# Mutations in a minibinder against N-formylglutamate amidohydrolase

The target is N-formylglutamate amidohydrolase from Alphaproteobacteria.

Target sequence: MIVDTHELIPGRPDSGLLIVADHASSRVPEGLDLGICPTVLDRHVAIDIGVEPLVRLLAARLEATAVVARLSRLIVDFNREEDAPGLIPHVSDGIAIPGNAALCAQRREDRLIRYHRAYHGALAGLVEENAPALIVSVHSFTPRLETRPEEQRPWQVGVLYNRDDQAARIAIPMLEAQGWMVGDNQPYSGRDLNYTMNRHAEGNDIPYLGLEIRQDGIADPAGVERWATHLEPVIRSVRDMFA

Starting binder sequence: MLIVKIDGEEYEFDIDELNKKPGFDLSGFKAYKYKDIFLIIFKSKDNPDYLPVVPFKQIGKKEFEVKKVYLLRK

Predicted starting complex, target first:
């Protein structure tokens, strides 16, 4: 089922899993002009590169329901609080977003009602209906920020958490044993950027696994396949510990 | 029987039934503890492309429950 804010990929009702990808699309709604070159929409500032095809493989193999966002994070970032800096970014990794800088209060409120609240309202309903044993959040990150080119990002995958680190403590050693360089709340910490999981997982006492894959590892179909193959048994193992 | 030391404490795990398939290389394992969960990651005796992983849940002072063996692709 596809609606304005997301696509729902149906899974088996008793899978015990819900997969969520907040930044899986570069779509800009009709009638909305960000004032950016269209090629910017192909870059990491607009979309978590590789996440949509990875989530489709994982959902199919795990028989899990998945929620895949259909809106660029440049319009409104689903993974940020409504009052957060960068909810509607004026600049992202050195790229100005003129359509956001000129945004009036009424149009800002329209984006919150139409997109942010609609997305999270739908997700809340799915969590209630599915009662998953584990929620899996899937993101990707750029190997290098244009604004901080000297900053090293050696982690091939990050595991993120805020207060609930249950899944992270189990998943990290498995990923390390597979040979990956794993970030523990790196390069991004769930203590700082974790609205979707704070609201829907921690807010409901549901364990969650927050994943950030470095984008060079999933930039093509072979990389997507490799990550699906490596992540599937990790996700199954973690889910089964909480089922 | 596998003897594992974590944070100065010694634990004893019966892996004889689990070690039949896929076959564990007992010379190389890593053990992790988080609350009542123990995770033991082995090298495979039979196939170097994967790692047997055994999670144990502590249900008593010296009593552990295992759900199954998971195979991680290396």
């Amino acid at each position: 089922m596809i609606v304005d804010t997301h696509e729902l990929i149906p899974g088996r009702p008793d899978s015990g899993l819900l997969i969520v990808a907040d930044h899986a699309s570069s779509r800009v709604p009709e009638g909305l002009d960000l004032g950016i070159c269209p090629t910017v929409l192909d870059r990491h500032v607009a979309i978590d590169i590789g996440v949509e095809p990875l989530v489709r493989l994982l959902a199919a193999r795990l028989e899990a329901t998945a929620v895949v966002a259909r809106l660029s994070r440049l319009i409104v970032d689903f993974n940020r609080e409504e009052d957060a800096p960068g909810l509607i970014p004026h600049v992202s990794d050195g790229i100005a977003i003129p359509g956001n800088a000129a945004l009036c209060a009424q149009r800002r409120e329209d984006r919150l009602i139409r997109y942010h609240r609609a997305y999270h309202g739908a997700l809340a309903g799915l969590v209630e209906e599915n009662a998953p044993a584990l929620i899996v959040s899937v993101h990707s990150f750029t190997p290098r920020l244009e604004t901080r080119p000297e900053e090293q990002r050696p982690w091939q995958v990050g595991v993120l958490y805020n207060r609930d680190d249950q899944a992270a403590r189990i998943a990290i050693p498995m990923l390390e044993a597979q040979g990956w360089m794993v970030g523990d709340n790196q390069p991004y910490s769930g203590r700082d950027l974790n609205y979707t999981m704070n609201r829907h997982a921690e807010g409901n006492d549901i364990p969650y696994l927050g994943l950030e894959i470095r984008q060079d590892g999933i930039a093509d179909p072979a990389g997507v396949e490799r990550w699906a193959t490596h992540l599937e048994p990790v996700i199954r193992s973690v889910r089964d510990m909480f089922a | 029987m596998l003897i594992v030391k974590i944070d100065g404490e010694e634990y004893e795990f019966d892996i004889d039934e689990l070690n039949k398939k896929p076959g564990f290389d007992l010379s190389g394992f890593k053990a992790y503890k988080y609350k009542d969960i123990f995770l033991i990651i082995f090298k495979s005796k039979d196939n170097p492309d994967y790692l047997p992983v055994v999670p144990f849940k502590q249900i008593g002072k010296k009593e552990f429950e295992v759900k199954k063996v998971y195979l991680l692709r290396k």

All structures and effects on binding described here are computed predictions, not laboratory measurements.

## 1. Variant p.Ile37Trp

Ile37, on strand 4 of the binder, rests against the target's Met241. Replacing it with tryptophan is predicted to be neutral. The indole ring touches the same methionine, so there seems to be room for extra bulk but no reward for it. The starting design is retained.

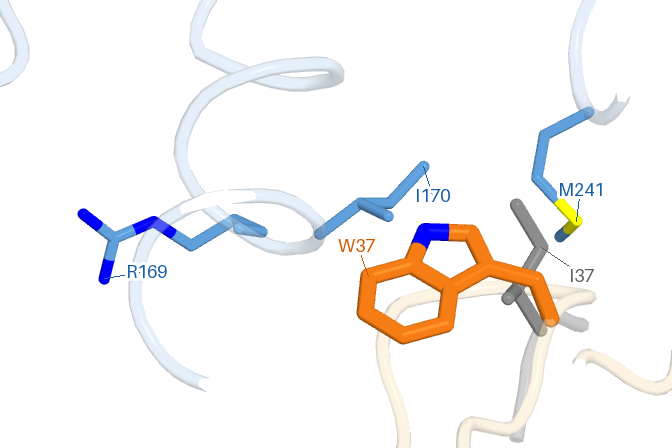
The p.Ile37Trp site, with the old side chain in gray, the new one in orange and target residues Arg169, Ile170 and Met241 in blue. Each close-up shows one of several predicted models, with close polar atoms joined by dashes; only those that persist from model to model count as bonds in the text.

## 2. Variant p.Ile41Asn

Farther along strand 4, asparagine replaces Ile41, which contacts target Ala177. The mutation is predicted to be harmful and is set aside. The variant cannot be placed reliably on the target, so its contacts are unknown. A polar amide may be a poor neighbor for the alanine's methyl group.

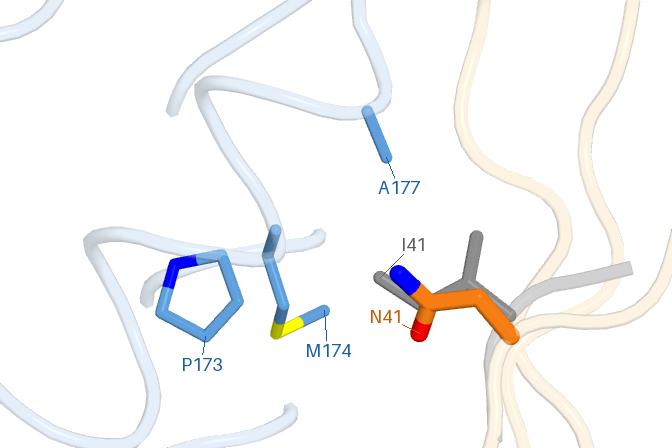
The p.Ile41Asn site with target residues Pro173, Met174 and Ala177.

## 3. Variant p.Arg73Leu

Arg73, on binder strand 7, lies against target Thr229 and His230, while its backbone hydrogen-bonds to Gln178 and His230. With leucine here, the variant comes out ahead in the prediction and becomes the best design so far.

Leu73 keeps both backbone bonds and the packing against His230 but leaves Thr229. Binder Lys67 and Lys74 lose their hydrogen bonds to target Asp240 and His230, respectively. These losses do not explain a gain; possibly an uncharged side chain costs less to withdraw from water.

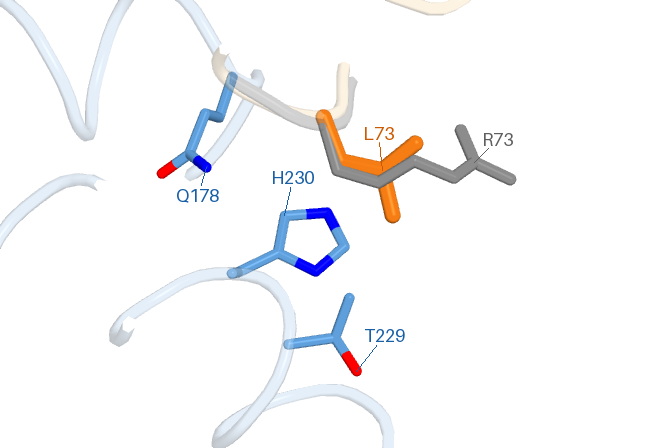
The p.Arg73Leu site with target residues Gln178, Thr229 and His230.

## 4. Variant p.Leu73Glu

The new Leu73, which leans on target His230, is changed to glutamate. The result is a predicted loss, and leucine stays. Glu73 keeps the backbone bond to target Gln178 but gives up both contacts with His230 and touches Thr229 instead. Taken with arginine, this suggests that neither charge suits the position.

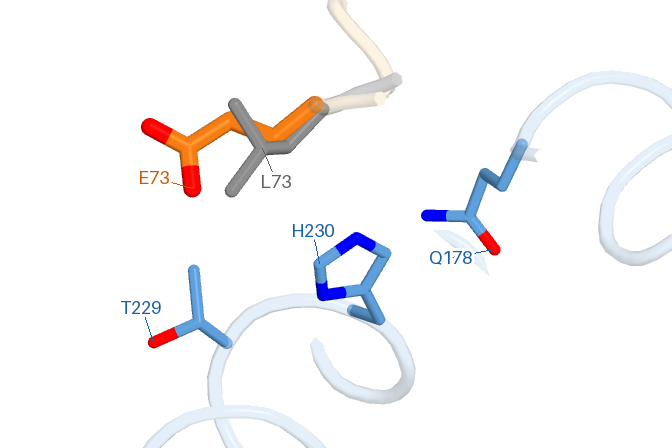
The p.Leu73Glu site with target residues Gln178, Thr229 and His230.

## 5. Variant p.Tyr34Trp

Tyr34, on binder strand 3, hydrogen-bonds to target Asp165 and packs against Asp165, Gln166 and Arg169. Tryptophan in its place is predicted to be deleterious and is not kept. The larger ring still meets Gln166 and Arg169 but no longer engages Asp165, probably because it cannot put a hydrogen-bond donor where the tyrosine hydroxyl sits.

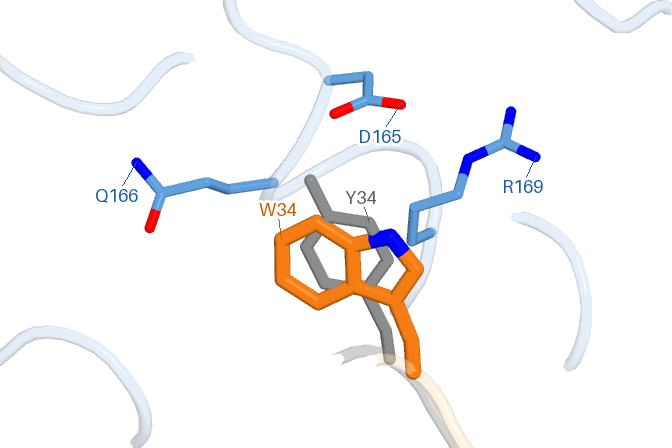
The p.Tyr34Trp site with target residues Asp165, Gln166 and Arg169.

## 6. Variant p.Leu71Glu

Glutamate replaces Leu71, a strand 7 residue that only grazes target Pro233. A large predicted loss follows, so Leu71 remains. Glu71 has no consistent target contact, and the binder adopts a different pose. So slight an original contact hardly explains this; the leucine may instead support the binder's own fold and hold strand 7 in place.

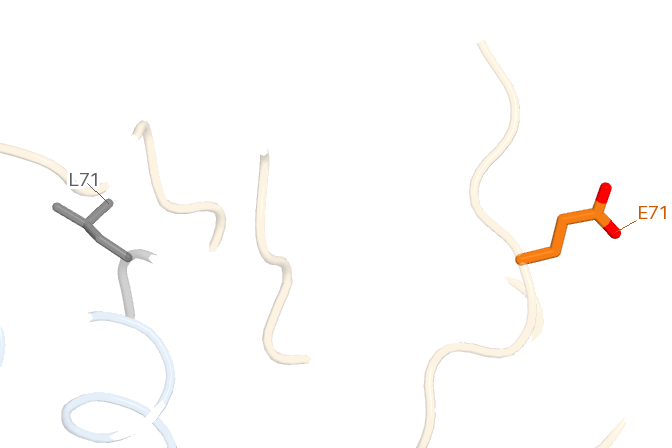
The p.Leu71Glu site, with the earlier binder superimposed on the variant's pose and no target residue near enough to show.

## 7. Variant p.Lys67His with p.Lys74Thr

Two loop lysines of the binder change together: Lys67, which brushes target Asp240 and Ala243, and Lys74, which brushes Ala177, Gln178 and His230. The pair comes out behind in the prediction, and both lysines stay.

His67 gains a hydrogen bond to the backbone of target Asp240, while Thr74 keeps the same faint contacts as the lysine. The contacts do not account for the loss, and neither mutation can be blamed alone.

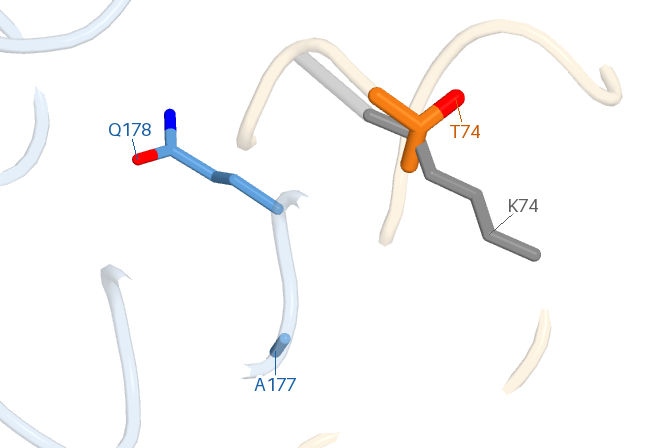
The p.Lys74Thr site with target residues Ala177 and Gln178.

## 8. Variant p.Ile41Val with p.Leu73Asn

In the best design so far, Ile41 touches target Pro173 and Ala177, and Leu73 makes its backbone bonds to Gln178 and His230. Changing them to valine and asparagine is predicted to be very harmful, and neither is carried forward.

The shorter Val41 scarcely reaches Ala177. Asn73 packs against target Thr229 and His230 but loses the backbone bond to His230. Thinner packing and the missing bond could both contribute.

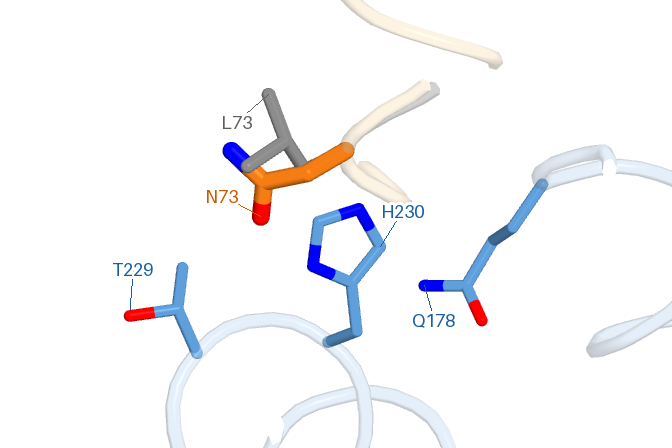
The p.Leu73Asn site with target residues Gln178, Thr229 and His230.

## 9. Variant p.Leu51Val with p.Tyr70Val

Leu51, on binder strand 5, contacts target Ala177. Tyr70, on strand 7, spans target Arg236, Ser237 and Asp240 and hydrogen-bonds to Asp240. Valine at both positions is predicted to be beneficial, making this the best design so far.

Val51 still meets Ala177, whereas Val70 trades the tyrosine's partners for Pro233. Binder Leu39, Lys67 and Lys74 gain packing against target Ile170, Met241 and Gln178, respectively. Valine favors strands, and the smaller side chains may let the sheet settle more snugly on the target's helices. The share due to each mutation is unknown.

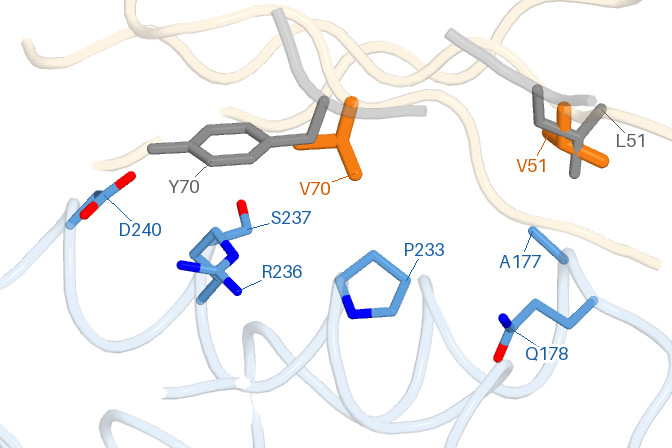
The p.Tyr70Val and p.Leu51Val sites with target residues Ala177, Gln178, Pro233, Arg236, Ser237 and Asp240.

## 10. Variant p.Leu73Gln

Glutamine takes the place of binder Leu73, which sits against target His230. The mutation is predicted to be harmless, but without a gain leucine is retained. Gln73 loses that packing yet preserves the backbone bonds to both Gln178 and His230. An uncharged residue that allows both bonds appears to matter more here than a hydrophobic one.

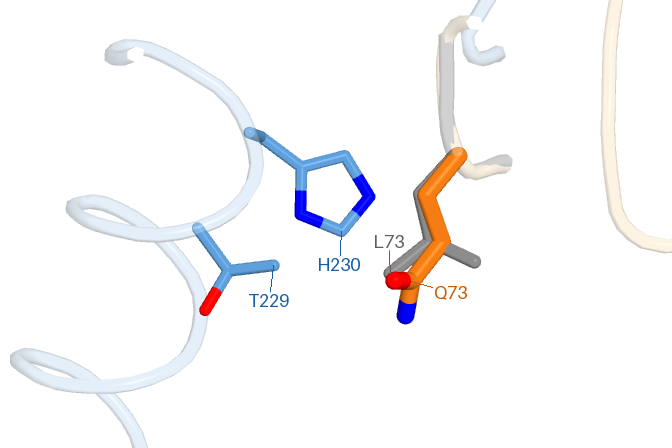
The p.Leu73Gln site with target residues Thr229 and His230.

## 11. Variant p.Lys74Ile

The binder's C-terminal Lys74 now packs against target Gln178 and again makes a backbone hydrogen bond to His230. With isoleucine here, the variant comes out far behind in the prediction and is dropped. Ile74 holds no lasting contact with the target, and the binder sits differently. A branched, nonpolar side chain may suit this chain end less well than flexible lysine.

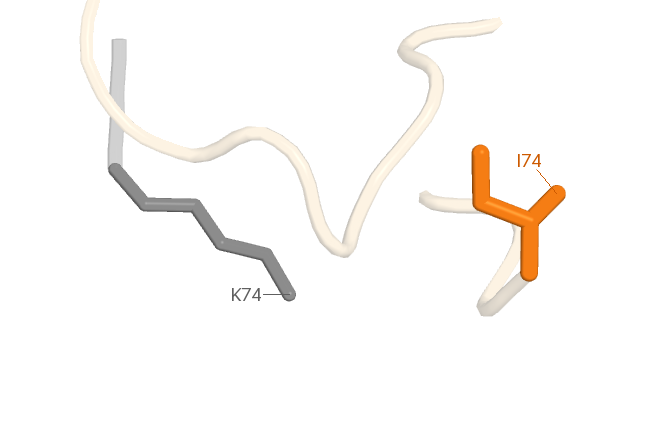
The p.Lys74Ile site, with the earlier binder overlaid on the variant's pose and no target residue within range.

## 12. Variant p.Pro22Tyr

Pro22, in helix 1 of the binder, has no persistent contact with the target. Mutating it to tyrosine gives a predicted gain, and the variant becomes the best design so far.

Tyr22 makes no such contact either. Elsewhere, binder Val70 picks up target Ser237, and Lys74 stops packing against target Gln178. The effect is presumably indirect, perhaps through relief of proline's constraint on the helix, but the contacts do not establish a cause.

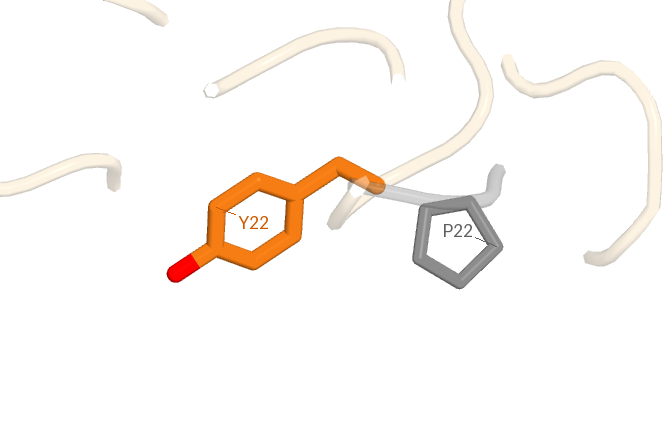
The p.Pro22Tyr site, with no target residue close enough to draw.

## 13. Variant p.Leu72Ser

Leu72, on binder strand 7, nestles among target Met174, Gln178 and Pro233. Serine here is predicted to be strongly deleterious and is rejected.

Ser72 touches and hydrogen-bonds to Gln178 but reaches neither Met174 nor Pro233. Binder Val53 and Val70 replace Leu39 against Met174, Val70 leaves target Ser237, and Leu73 loses its backbone bond to Gln178. The new hydrogen bond apparently cannot repay the loss of nonpolar bulk.

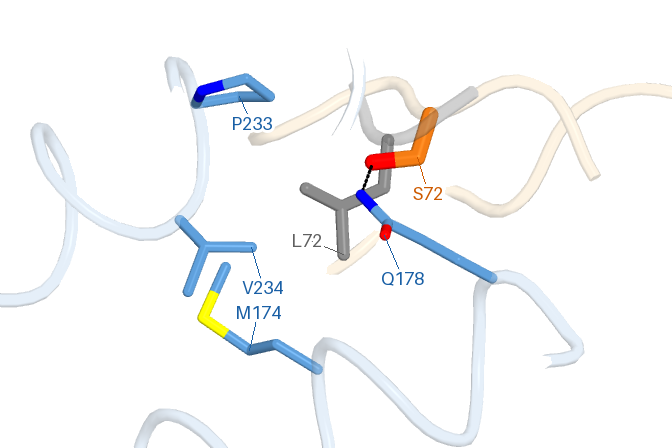
The p.Leu72Ser site with target residues Met174, Gln178, Pro233 and Val234.

## 14. Variant p.Val51Gly

Glycine removes the side chain of binder Val51, which covers target Ala177. The predicted loss is large, so valine stays. Gly51 no longer holds contact with the target, and the Val70 contact with target Ser237 and the Leu73 backbone bond to target Gln178 also disappear. Glycine probably both leaves a gap and loosens the strand.

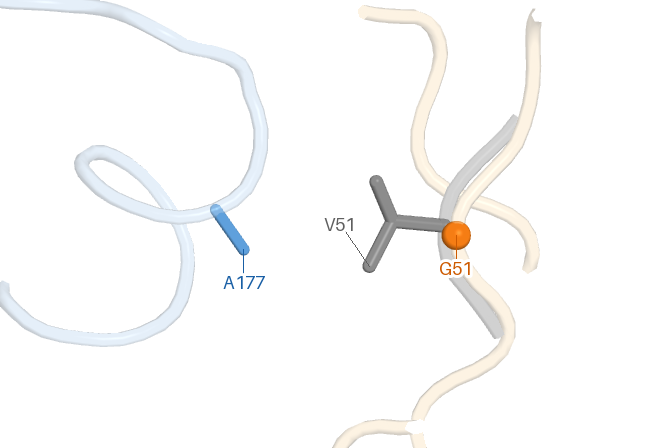
The p.Val51Gly site with target residue Ala177.

## 15. Variant p.Leu39Tyr

Leu39, on binder strand 4, lies against target Ile170 and Met174. Tyrosine at this position is predicted to be very harmful and is not adopted. No dependable pose emerges from which to read new contacts. A plausible reason is that the long ring and its polar hydroxyl do not fit this hydrophobic patch.

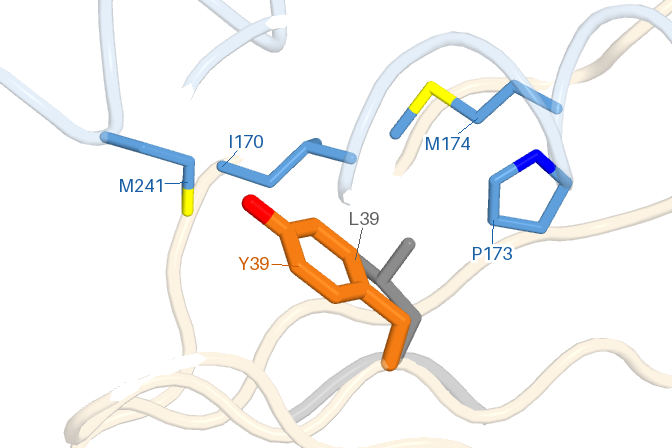
The p.Leu39Tyr variant laid onto the earlier design's pose, with target residues Ile170, Pro173, Met174 and Met241.

## 16. Variant p.Leu72Thr

Threonine replaces binder Leu72 in its site among target Met174, Gln178 and Pro233. This variant comes out far behind in the prediction, and leucine is kept.

Like serine, Thr72 touches only Gln178 and hydrogen-bonds to it. Binder Val53 and Val70 again take over Met174 from Leu39, Leu73 loses its backbone bond to Gln178, and Lys57 loses a hydrogen bond to the backbone of target Met241. The site seems to need leucine's hydrophobic reach, which threonine's methyl group cannot supply.

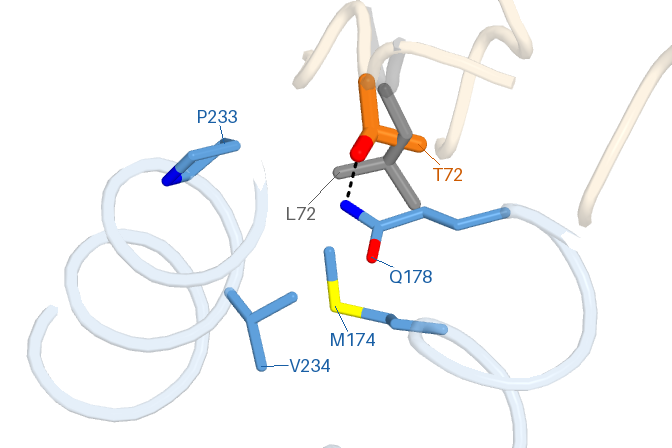
The p.Leu72Thr site with target residues Met174, Gln178, Pro233 and Val234.

## 17. Variant p.Tyr32Val

Tyr32, on binder strand 3, rests on target Pro173. Substituting valine is predicted to be neutral, and tyrosine remains. Val32 still touches Pro173, although binder Ile41 loses its contact with target Ala177. A modest nonpolar side chain appears sufficient beside this proline.

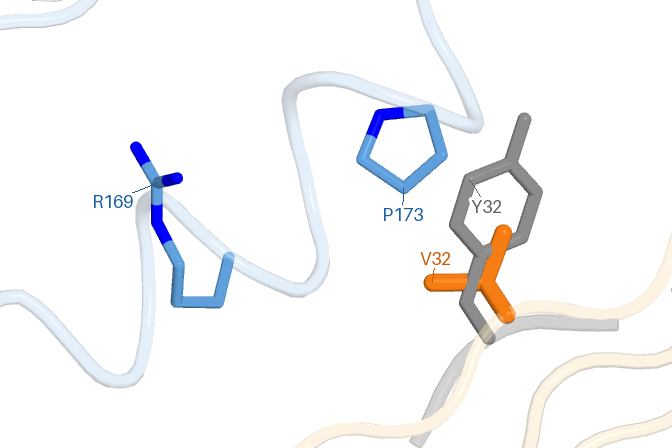
The p.Tyr32Val site with target residues Arg169 and Pro173.

## 18. Variant p.Tyr34Arg

Arginine replaces binder Tyr34, the partner of target Asp165, Gln166 and Arg169. The mutation brings a large predicted loss and is discarded.

Arg34 forms no salt bridge with Asp165. The pose shifts, and it instead hydrogen-bonds to the backbone of target Met241 and packs against Met241 and Phe242. Binder Ile37 and Leu39 both leave target Ile170 as the hydrophobic contacts rearrange. As with tryptophan, losing the Asp165 bond may be the cause, and nearby target Arg169 could also repel the new charge.

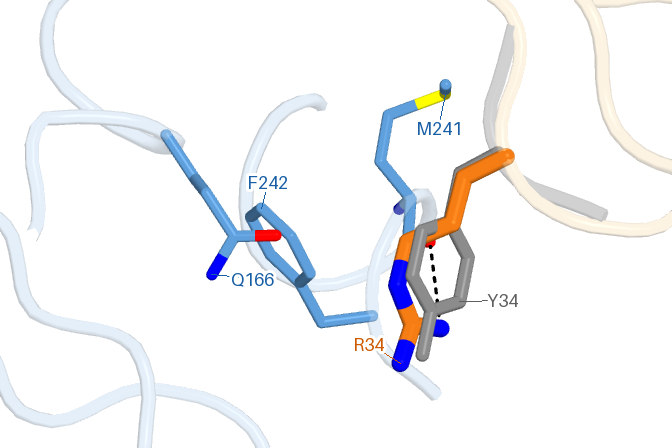
The p.Tyr34Arg site, with the earlier binder overlaid on the variant's pose and target residues Gln166, Met241 and Phe242 shown.

## The best design overall

The best design is variant 12, which carries p.Pro22Tyr, p.Leu51Val, p.Tyr70Val and p.Arg73Leu. It comes out far ahead of the starting design in the prediction, and its interface is modelled with confidence.

Final binder sequence: MLIVKIDGEEYEFDIDELNKKYGFDLSGFKAYKYKDIFLIIFKSKDNPDYVPVVPFKQIGKKEFEVKKVVLLLK

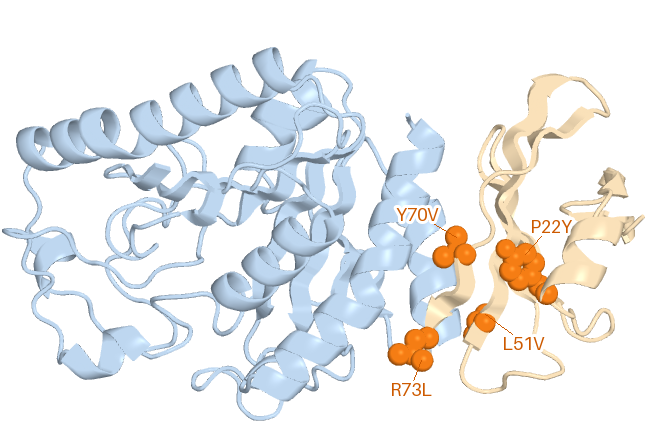
The whole complex, with the target in pale blue, the binder in pale orange and side chains that differ from the start as orange spheres.

## What this target wants from a binder

The predictions favor a sheet that lays aliphatic side chains against the target's helices. Binder Leu39 covers target Ile170 and Met174, Leu72 fits among Met174, Gln178 and Pro233, and Ile41 and Val51 meet Ala177. Valine at 70 is favored along with valine at 51, though their benefit is seen only as a pair.

Around this center, the preferred polar contacts run from binder Tyr34 to target Asp165 and from the backbone of binder residue 73 to target Gln178 and His230, with uncharged leucine or glutamine at 73. Binder Leu71, Lys74 and Tyr22 are also favored despite little side-chain contact with the target. Positions 32 and 37 are more forgiving, accepting valine and tryptophan, respectively.

The predictions argue against small polar residues at binder position 72, asparagine at 41, glycine at 51, tyrosine at 39, tryptophan or arginine at 34, glutamate at 71, a charge at 73 and isoleucine at 74. In these variants, a new hydrogen bond does not make up for lost hydrophobic packing.